Antibody variants against a DUF2845 domain-containing protein

The target is a DUF2845 domain-containing protein from Desulfovibrionales.

Target sequence: MRKHFFFLALLLFFAHPAQAADMRCQGDLMTPGTIITKVRQKCGDPLWEDRIGEVKSTTRSGGERLLYITQLTYEASGGYYVLTFEGGELKQSEFFQK

Starting antibody Fv, numbered sequentially along each chain: VH: QVQLVQSGAEVKKPGSSVKVSCKASGGTFKKAVVSWVRQAPGQGLEWMGWIMEVIGQTHYAQKFQGRVTITADESTSTAYMELSSLRSEDTAVYYCARRYRKDTYWGQGTLVTVSS VL: DIQMTQSPSSLSASVGDRVTITCRASQGIGKYLNWYQQKPGKAPKLLIYDASSLHSGVPSRFSGSGSGTDFTLTISSLQPEDFATYYCQQDKLRPPTFGQGTKVEIK

Every structure and outcome here is a computed prediction, and nothing has been measured in a laboratory.

Candidate 1. Heavy-chain M52, in CDR-H2, rests against W48 on a strand of the target. What does M52→F do to the starting design?

Result: The modelled interaction gets stronger. F52 keeps the contact with target W48 and also reaches T73. A flat, rigid ring probably covers this patch more fully than the flexible methionine does. This candidate becomes the template, the best design so far, on which further mutations are made.

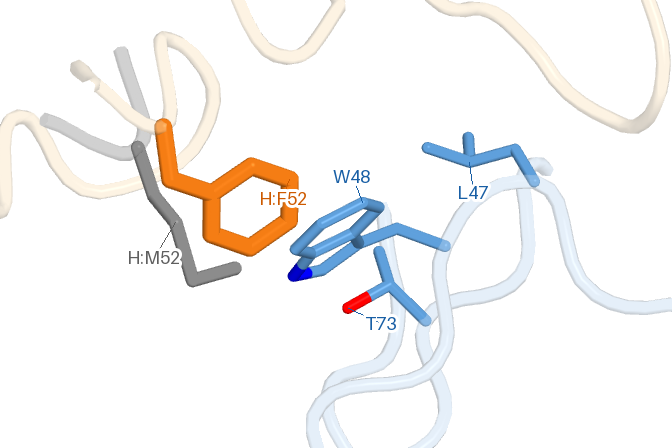
Heavy-chain M52→F beside target L47, W48 and T73, with the old side chain gray, the new one orange and target residues blue. In every panel, a dashed line is a polar contact in that particular model; the discussion ignores those that don't recur across predictions.

Candidate 2. Heavy-chain G56, also in CDR-H2, has no lasting contact with the target. What happens when G56→N gives it a polar side chain?

Result: Predicted binding is essentially unchanged. N56 finds no steady partner either, which may be why the mutation matters so little. The template keeps G56.

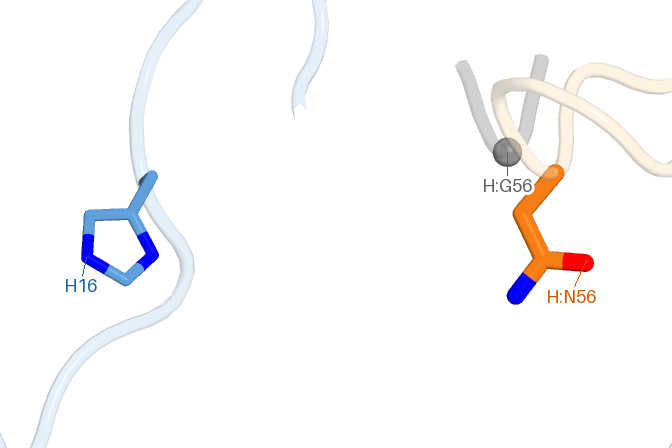
Heavy-chain G56→N, shown with target H16.

Candidate 3. In CDR-H3, heavy-chain K102 only grazes target D45. How does K102→Y fare?

Result: This is a predicted loss, even though Y102 forms a hydrogen bond to D45 and heavy-chain W50 gains contact with target D50. The new contacts do not explain the outcome. Possibly the positive charge of lysine is useful near the acidic D45 even without close contact. K102 stays.

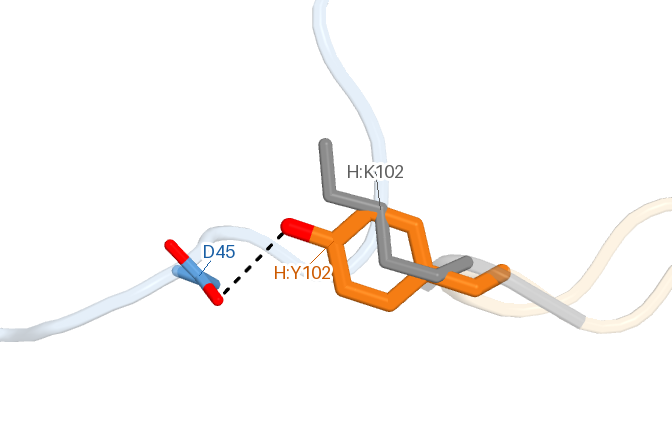
Heavy-chain K102→Y, shown with target D45.

Candidate 4. Heavy-chain K31, in CDR-H1, lies against target Y80. What follows from K31→Y, which puts an aromatic ring in its place?

Result: The candidate is expected to be a much weaker binder. It has no reliable placement on the target, so its contacts cannot be read. The ring may be too bulky here, or the lysine's charge may matter near target E75. The template retains K31.

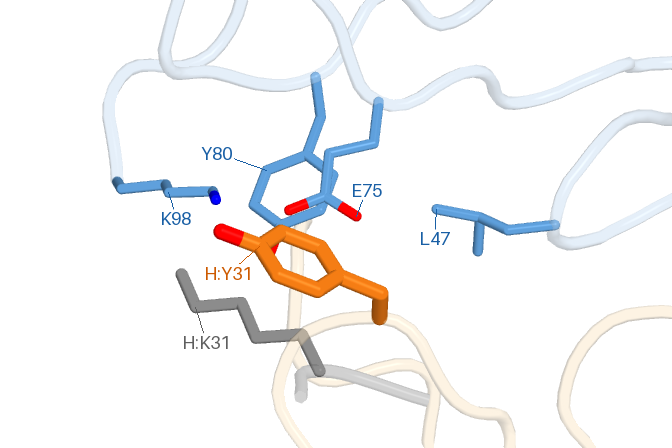
Heavy-chain K31→Y laid onto the template's pose, with target L47, E75, Y80 and K98.

Candidate 5. Heavy-chain V33, another CDR-H1 residue, touches target W48. What is the effect of enlarging it with V33→W?

Result: The mutation is computed to be strongly unfavorable, and the arrangement of the complex becomes uncertain. A likely reading is that valine fits a tight space beside W48 that cannot hold a double ring. V33 is kept.

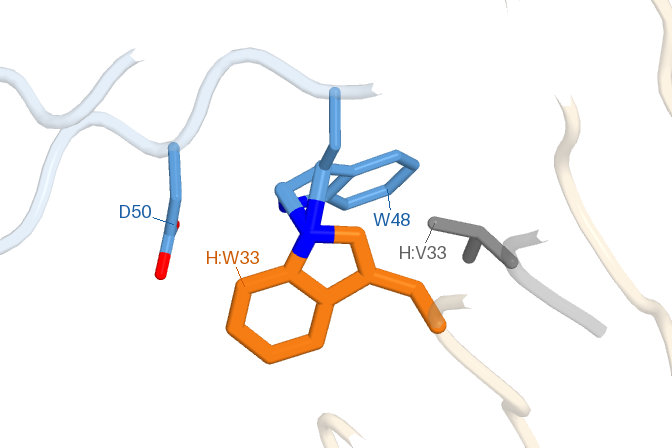
Heavy-chain V33→W, shown with target W48 and D50.

Candidate 6. Heavy-chain F52 sits against target W48 and T73. What does adding a hydroxyl group, through F52→Y, do?

Result: The predicted loss is large, and no dependable binding pose emerges. Since methionine and phenylalanine are both accommodated, the site seems to call for a nonpolar side chain. The hydroxyl may clash, or be buried without a hydrogen-bond partner. F52 remains.

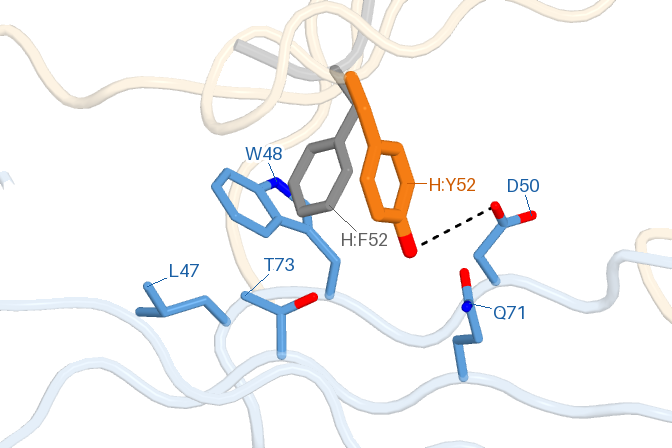
Heavy-chain F52→Y among target L47, W48, D50, Q71 and T73.

Candidate 7. Heavy-chain V33 still contacts target W48 in the template. How does V33→Y, with a smaller ring than tryptophan's, turn out?

Result: The modelled interaction gets far weaker, and again the antibody cannot be placed with confidence. Two aromatic replacements with the same outcome support the idea that room is limited at this position. The mutation is dropped.

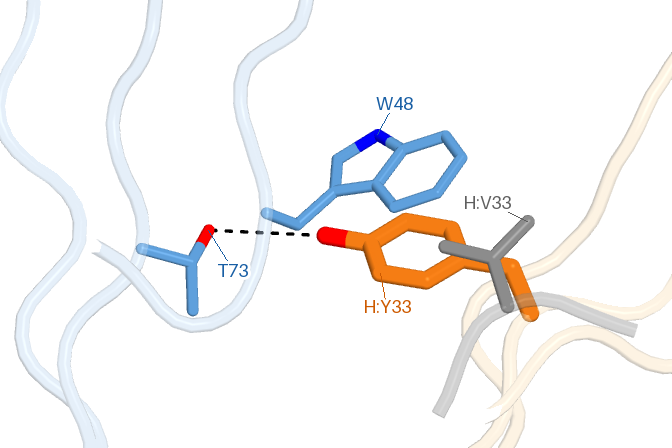
Heavy-chain V33→Y, shown with target W48 and T73.

Candidate 8. Heavy-chain R101, in CDR-H3, leans on target L47, shares a main-chain hydrogen bond with it, and also bonds to the backbone of target D45. What happens when R101→G removes the side chain?

Result: A weaker binder is expected. G101 only brushes target L47 and W48, and fresh contacts from heavy-chain V54 and Y100 to W48 do not make up the difference. A long side chain probably helps cover L47, and glycine may also loosen the loop. The template keeps R101.

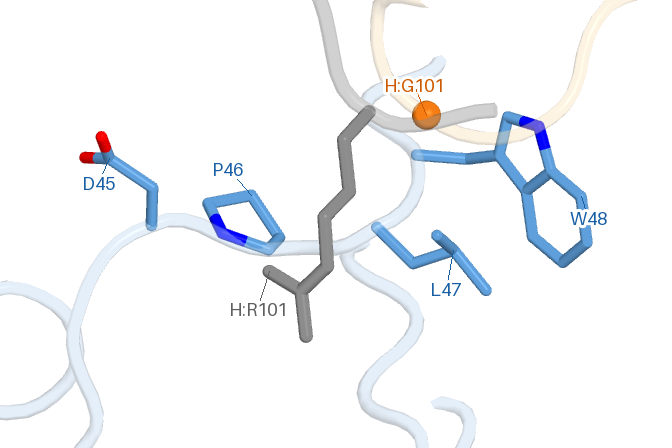
Heavy-chain R101→G alongside target D45, P46, L47 and W48.

Candidate 9. Heavy-chain F52 contacts target W48 and T73, while heavy-chain V54, in the same loop, contacts target T73, Y80 and F96. Light-chain Y32, in CDR-L1, lies against target R51. What comes of combining heavy-chain F52→H and V54→R with light-chain Y32→R?

Result: Together they bring a large predicted loss, with no trustworthy pose to inspect. The heavy-chain mutations put polar or charged groups on a largely hydrophobic patch, and the light-chain mutation puts a positive charge by target R51. Any of these could hurt, and their effects cannot be separated. None is carried forward.

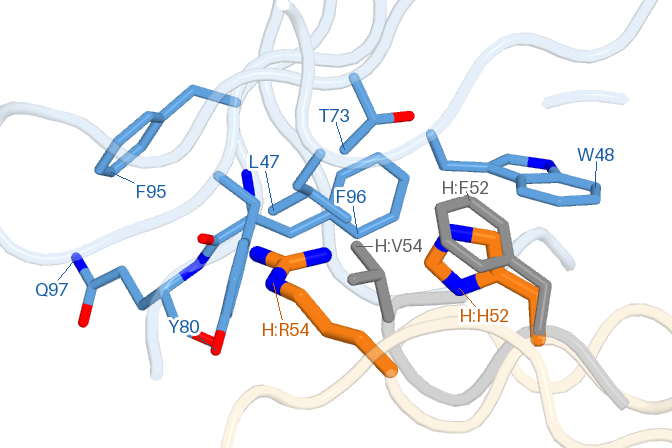
Heavy-chain V54→R and F52→H laid onto the template's pose, with target L47, W48, T73, Y80, F95, F96 and Q97.

Candidate 10. Heavy-chain R99, in CDR-H3, makes only glancing contact with target W48 in this template. What does R99→W bring?

Result: The mutation is computed to be unfavorable. W99 does settle against W48, so the contacts alone do not account for this. Arginine may contribute through its charge or by supporting the loop's shape, and it stays.

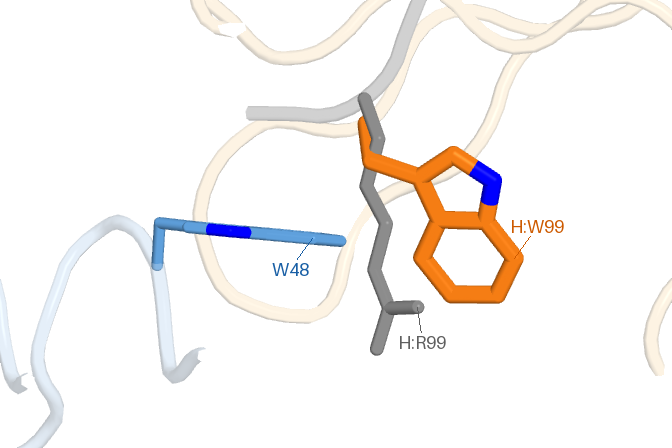
Heavy-chain R99→W, shown with target W48.

Candidate 11. Light-chain K92, in CDR-L3, lies against the target's strand residue R51 and has a backbone hydrogen bond with it. How does K92→F compare?

Result: This is a predicted gain. F92 contacts both R51 and Y68 of the target, though the backbone bond is gone. Light-chain Y32 picks up contact with target E49 and a hydrogen bond to R51, and light-chain R94 closes against target D50. Meanwhile, light-chain D91 loses its salt bridge and backbone hydrogen bond to R51. The ring plausibly gives the arginine a flat, uncharged neighbor in place of a like charge. This candidate becomes the template.

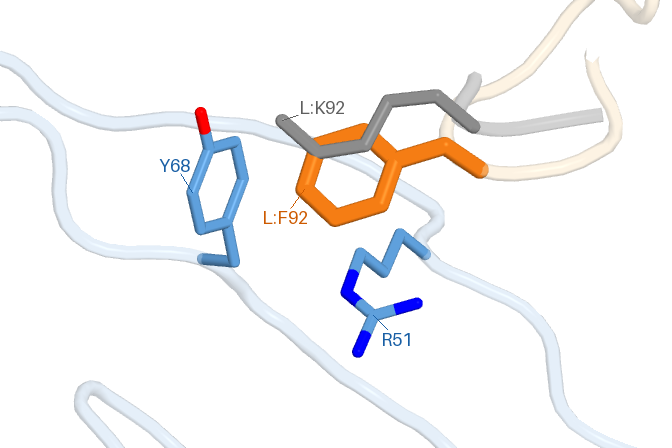
Light-chain K92→F, shown with target R51 and Y68.

Candidate 12. In the current template, heavy-chain R99 rests on target W48. What is the outcome of R99→Y?

Result: The modelled interaction gets weaker, with Y99 hardly reaching W48. Both aromatic replacements fall short whether or not they sit against W48, which suggests that arginine supplies something beyond that contact. R99 is retained.

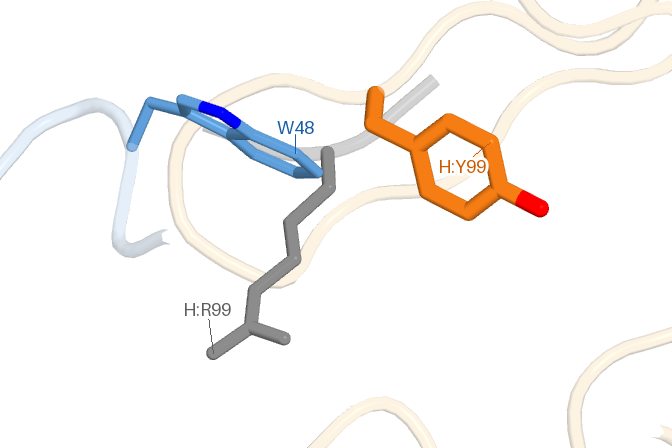
Heavy-chain R99→Y, shown with target W48.

Candidate 13. Heavy-chain I55, in CDR-H2, touches F96 on a target strand. What does I55→L, which moves the side chain's branch point, do?

Result: The candidate is expected to be a stronger binder. L55 still touches F96. Heavy-chain R101 loses its bond to the backbone of target D45, and light-chain R94 loses its packing against target D50 and its main-chain bond with target R51. These changes offer no clear reason for the gain, although leucine may fit the site more comfortably. L55 joins the template.

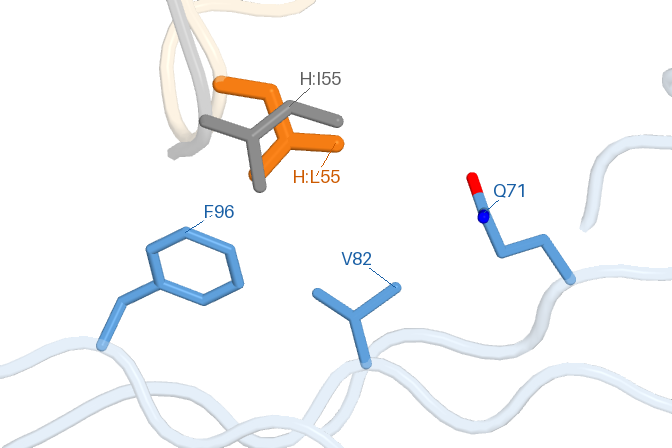
Heavy-chain I55→L, shown with target Q71, V82 and F96.

Candidate 14. Light-chain Y32 now hydrogen-bonds to target E49 and to R40 on a target helix, while lying against E49 and R51. What happens with the acidic replacement Y32→D?

Result: A predicted loss follows. D32 forms a salt bridge with target R51 but gives up the tyrosine's other contacts. Light-chain Q27 gains a hydrogen bond to target Y68, and heavy-chain R101 trades its main-chain bond with target L47 for a bond to the backbone of D45. A charge pair apparently cannot replace the ring's packing and hydrogen bonding. Y32 stays.

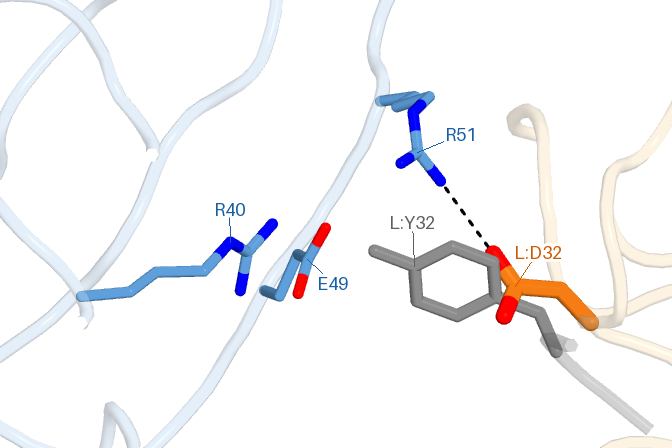
Light-chain Y32→D, shown with target R40, E49 and R51.

Candidate 15. Heavy-chain T28, in CDR-H1, has no stable target contact, whereas heavy-chain Y100, in CDR-H3, touches target L47 and hydrogen-bonds to E75. Light-chain Y32 engages target R40, E49 and R51. How do heavy-chain T28→S and Y100→N fare together with light-chain Y32→R?

Result: The combination is computed to be unfavorable. S28 remains without a partner, N100 merely skims target W48, and R32 sits close to the like-charged target R51. Heavy-chain R101 loses its hold on target L47. Heavy-chain K31 moves from target Y80 to L47 and a salt bridge with E75, while heavy-chain L55 reaches Y80. Charge repulsion and the loss of CDR-H3 contact with L47 are both plausible causes, but neither is isolated. The template is unchanged.

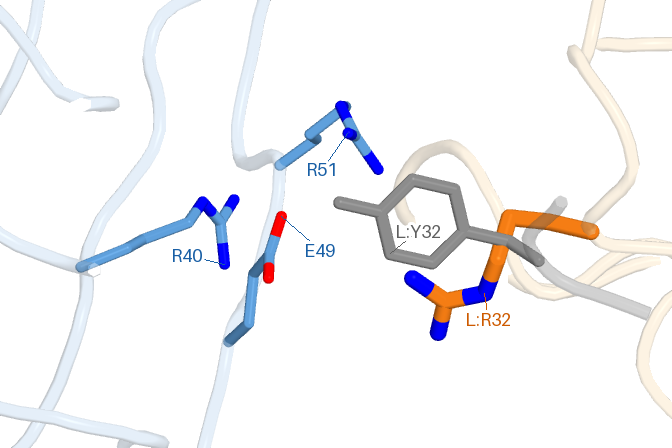
Light-chain Y32→R, shown with target R40, E49 and R51.

Candidate 16. Light-chain L93, in CDR-L3, sits against target R51 and Y68. What does L93→M do?

Result: The modelled interaction stays about level. M93 touches the same residues, so either hydrophobic side chain seems to serve. The template keeps L93.

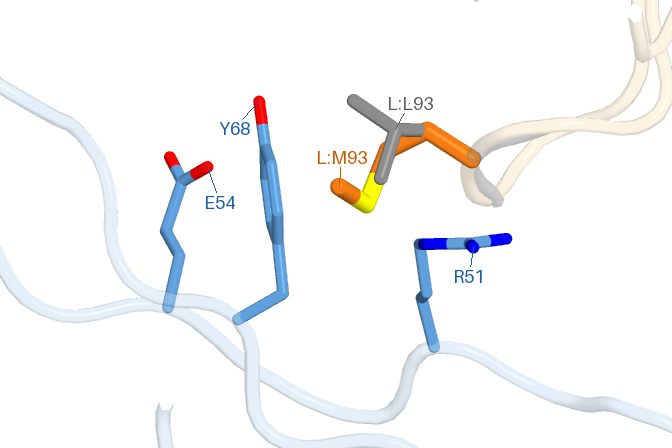
Light-chain L93→M, shown with target R51, E54 and Y68.

Candidate 17. Heavy-chain E53 and Q57, in CDR-H2, make no consistent target contact. Heavy-chain R101 rests on target L47 and shares a main-chain hydrogen bond with it. What is the joint effect of E53→V, Q57→N and R101→K?

Result: The set yields a predicted gain. V53 still has no steady partner, N57 meets F14 in a target loop, and K101 stays against L47 without the main-chain bond. Heavy-chain K31 leaves target Y80 for L47 and E75, forming a salt bridge with the latter. Hydrogen bonds from heavy-chain Y100 to target E75 and from light-chain Y32 to target R40 disappear. The new contacts may help, as may removing a negative charge from a loop that faces an acidic region, but no single mutation can be credited. All three enter the template.

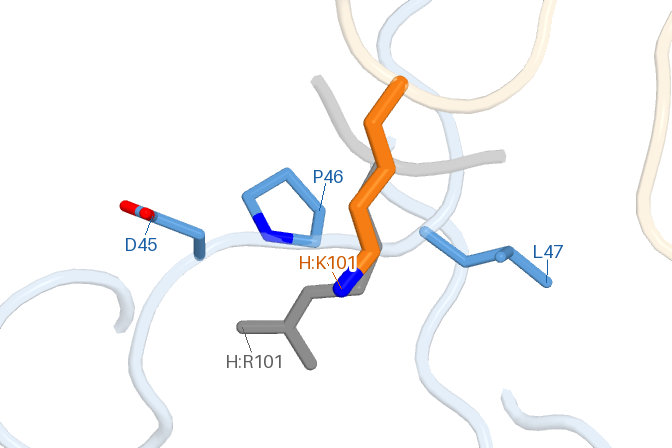
Heavy-chain R101→K, shown with target D45, P46 and L47.

Candidate 17 is the best design overall and is expected to be a far stronger binder than the start, with a confidently predicted interface. It carries heavy-chain M52→F, E53→V, I55→L, Q57→N and R101→K, plus light-chain K92→F.

Final sequence: VH: QVQLVQSGAEVKKPGSSVKVSCKASGGTFKKAVVSWVRQAPGQGLEWMGWIFVVLGNTHYAQKFQGRVTITADESTSTAYMELSSLRSEDTAVYYCARRYKKDTYWGQGTLVTVSS VL: DIQMTQSPSSLSASVGDRVTITCRASQGIGKYLNWYQQKPGKAPKLLIYDASSLHSGVPSRFSGSGSGTDFTLTISSLQPEDFATYYCQQDFLRPPTFGQGTKVEIK

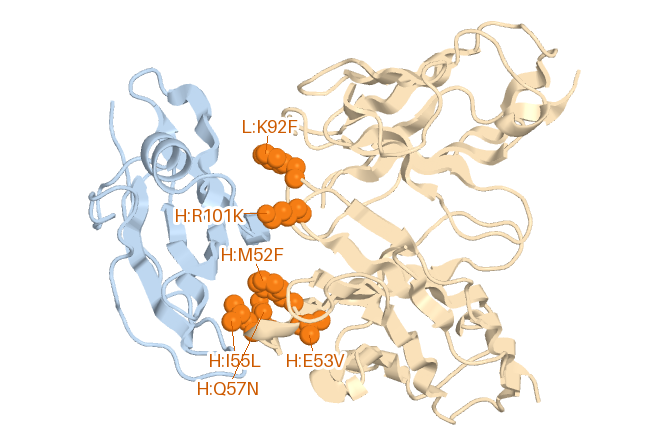
The whole final complex, with the target pale blue, the antibody pale orange and side chains that differ from the start as orange spheres.

On the target patch formed by L47, W48, T73, Y80 and F96, the predictions favor closely fitted nonpolar side chains. In the heavy chain, that means a small valine at 33, phenylalanine at 52 and leucine at 55. Heavy-chain V54, L55 and N57 also meet the target loop from F14 to H16. Around this core, the favored design keeps heavy-chain K31 near target E75, heavy-chain Y100 and a long basic residue at 101 against target L47, and the positive heavy-chain R99 and K102.

Around target R51 and Y68, the predictions favor uncharged light-chain surfaces: tyrosine at 32, phenylalanine at 92, and leucine or methionine at 93, with light-chain R94 paired to target D50. They argue against aromatic rings at heavy-chain 31, 33, 99 and 102, a hydroxyl on the ring at heavy-chain 52, and glycine at heavy-chain 101. Aspartate at light-chain 32 is also disfavored, and arginine there is suspect, although it appears only alongside other mutations.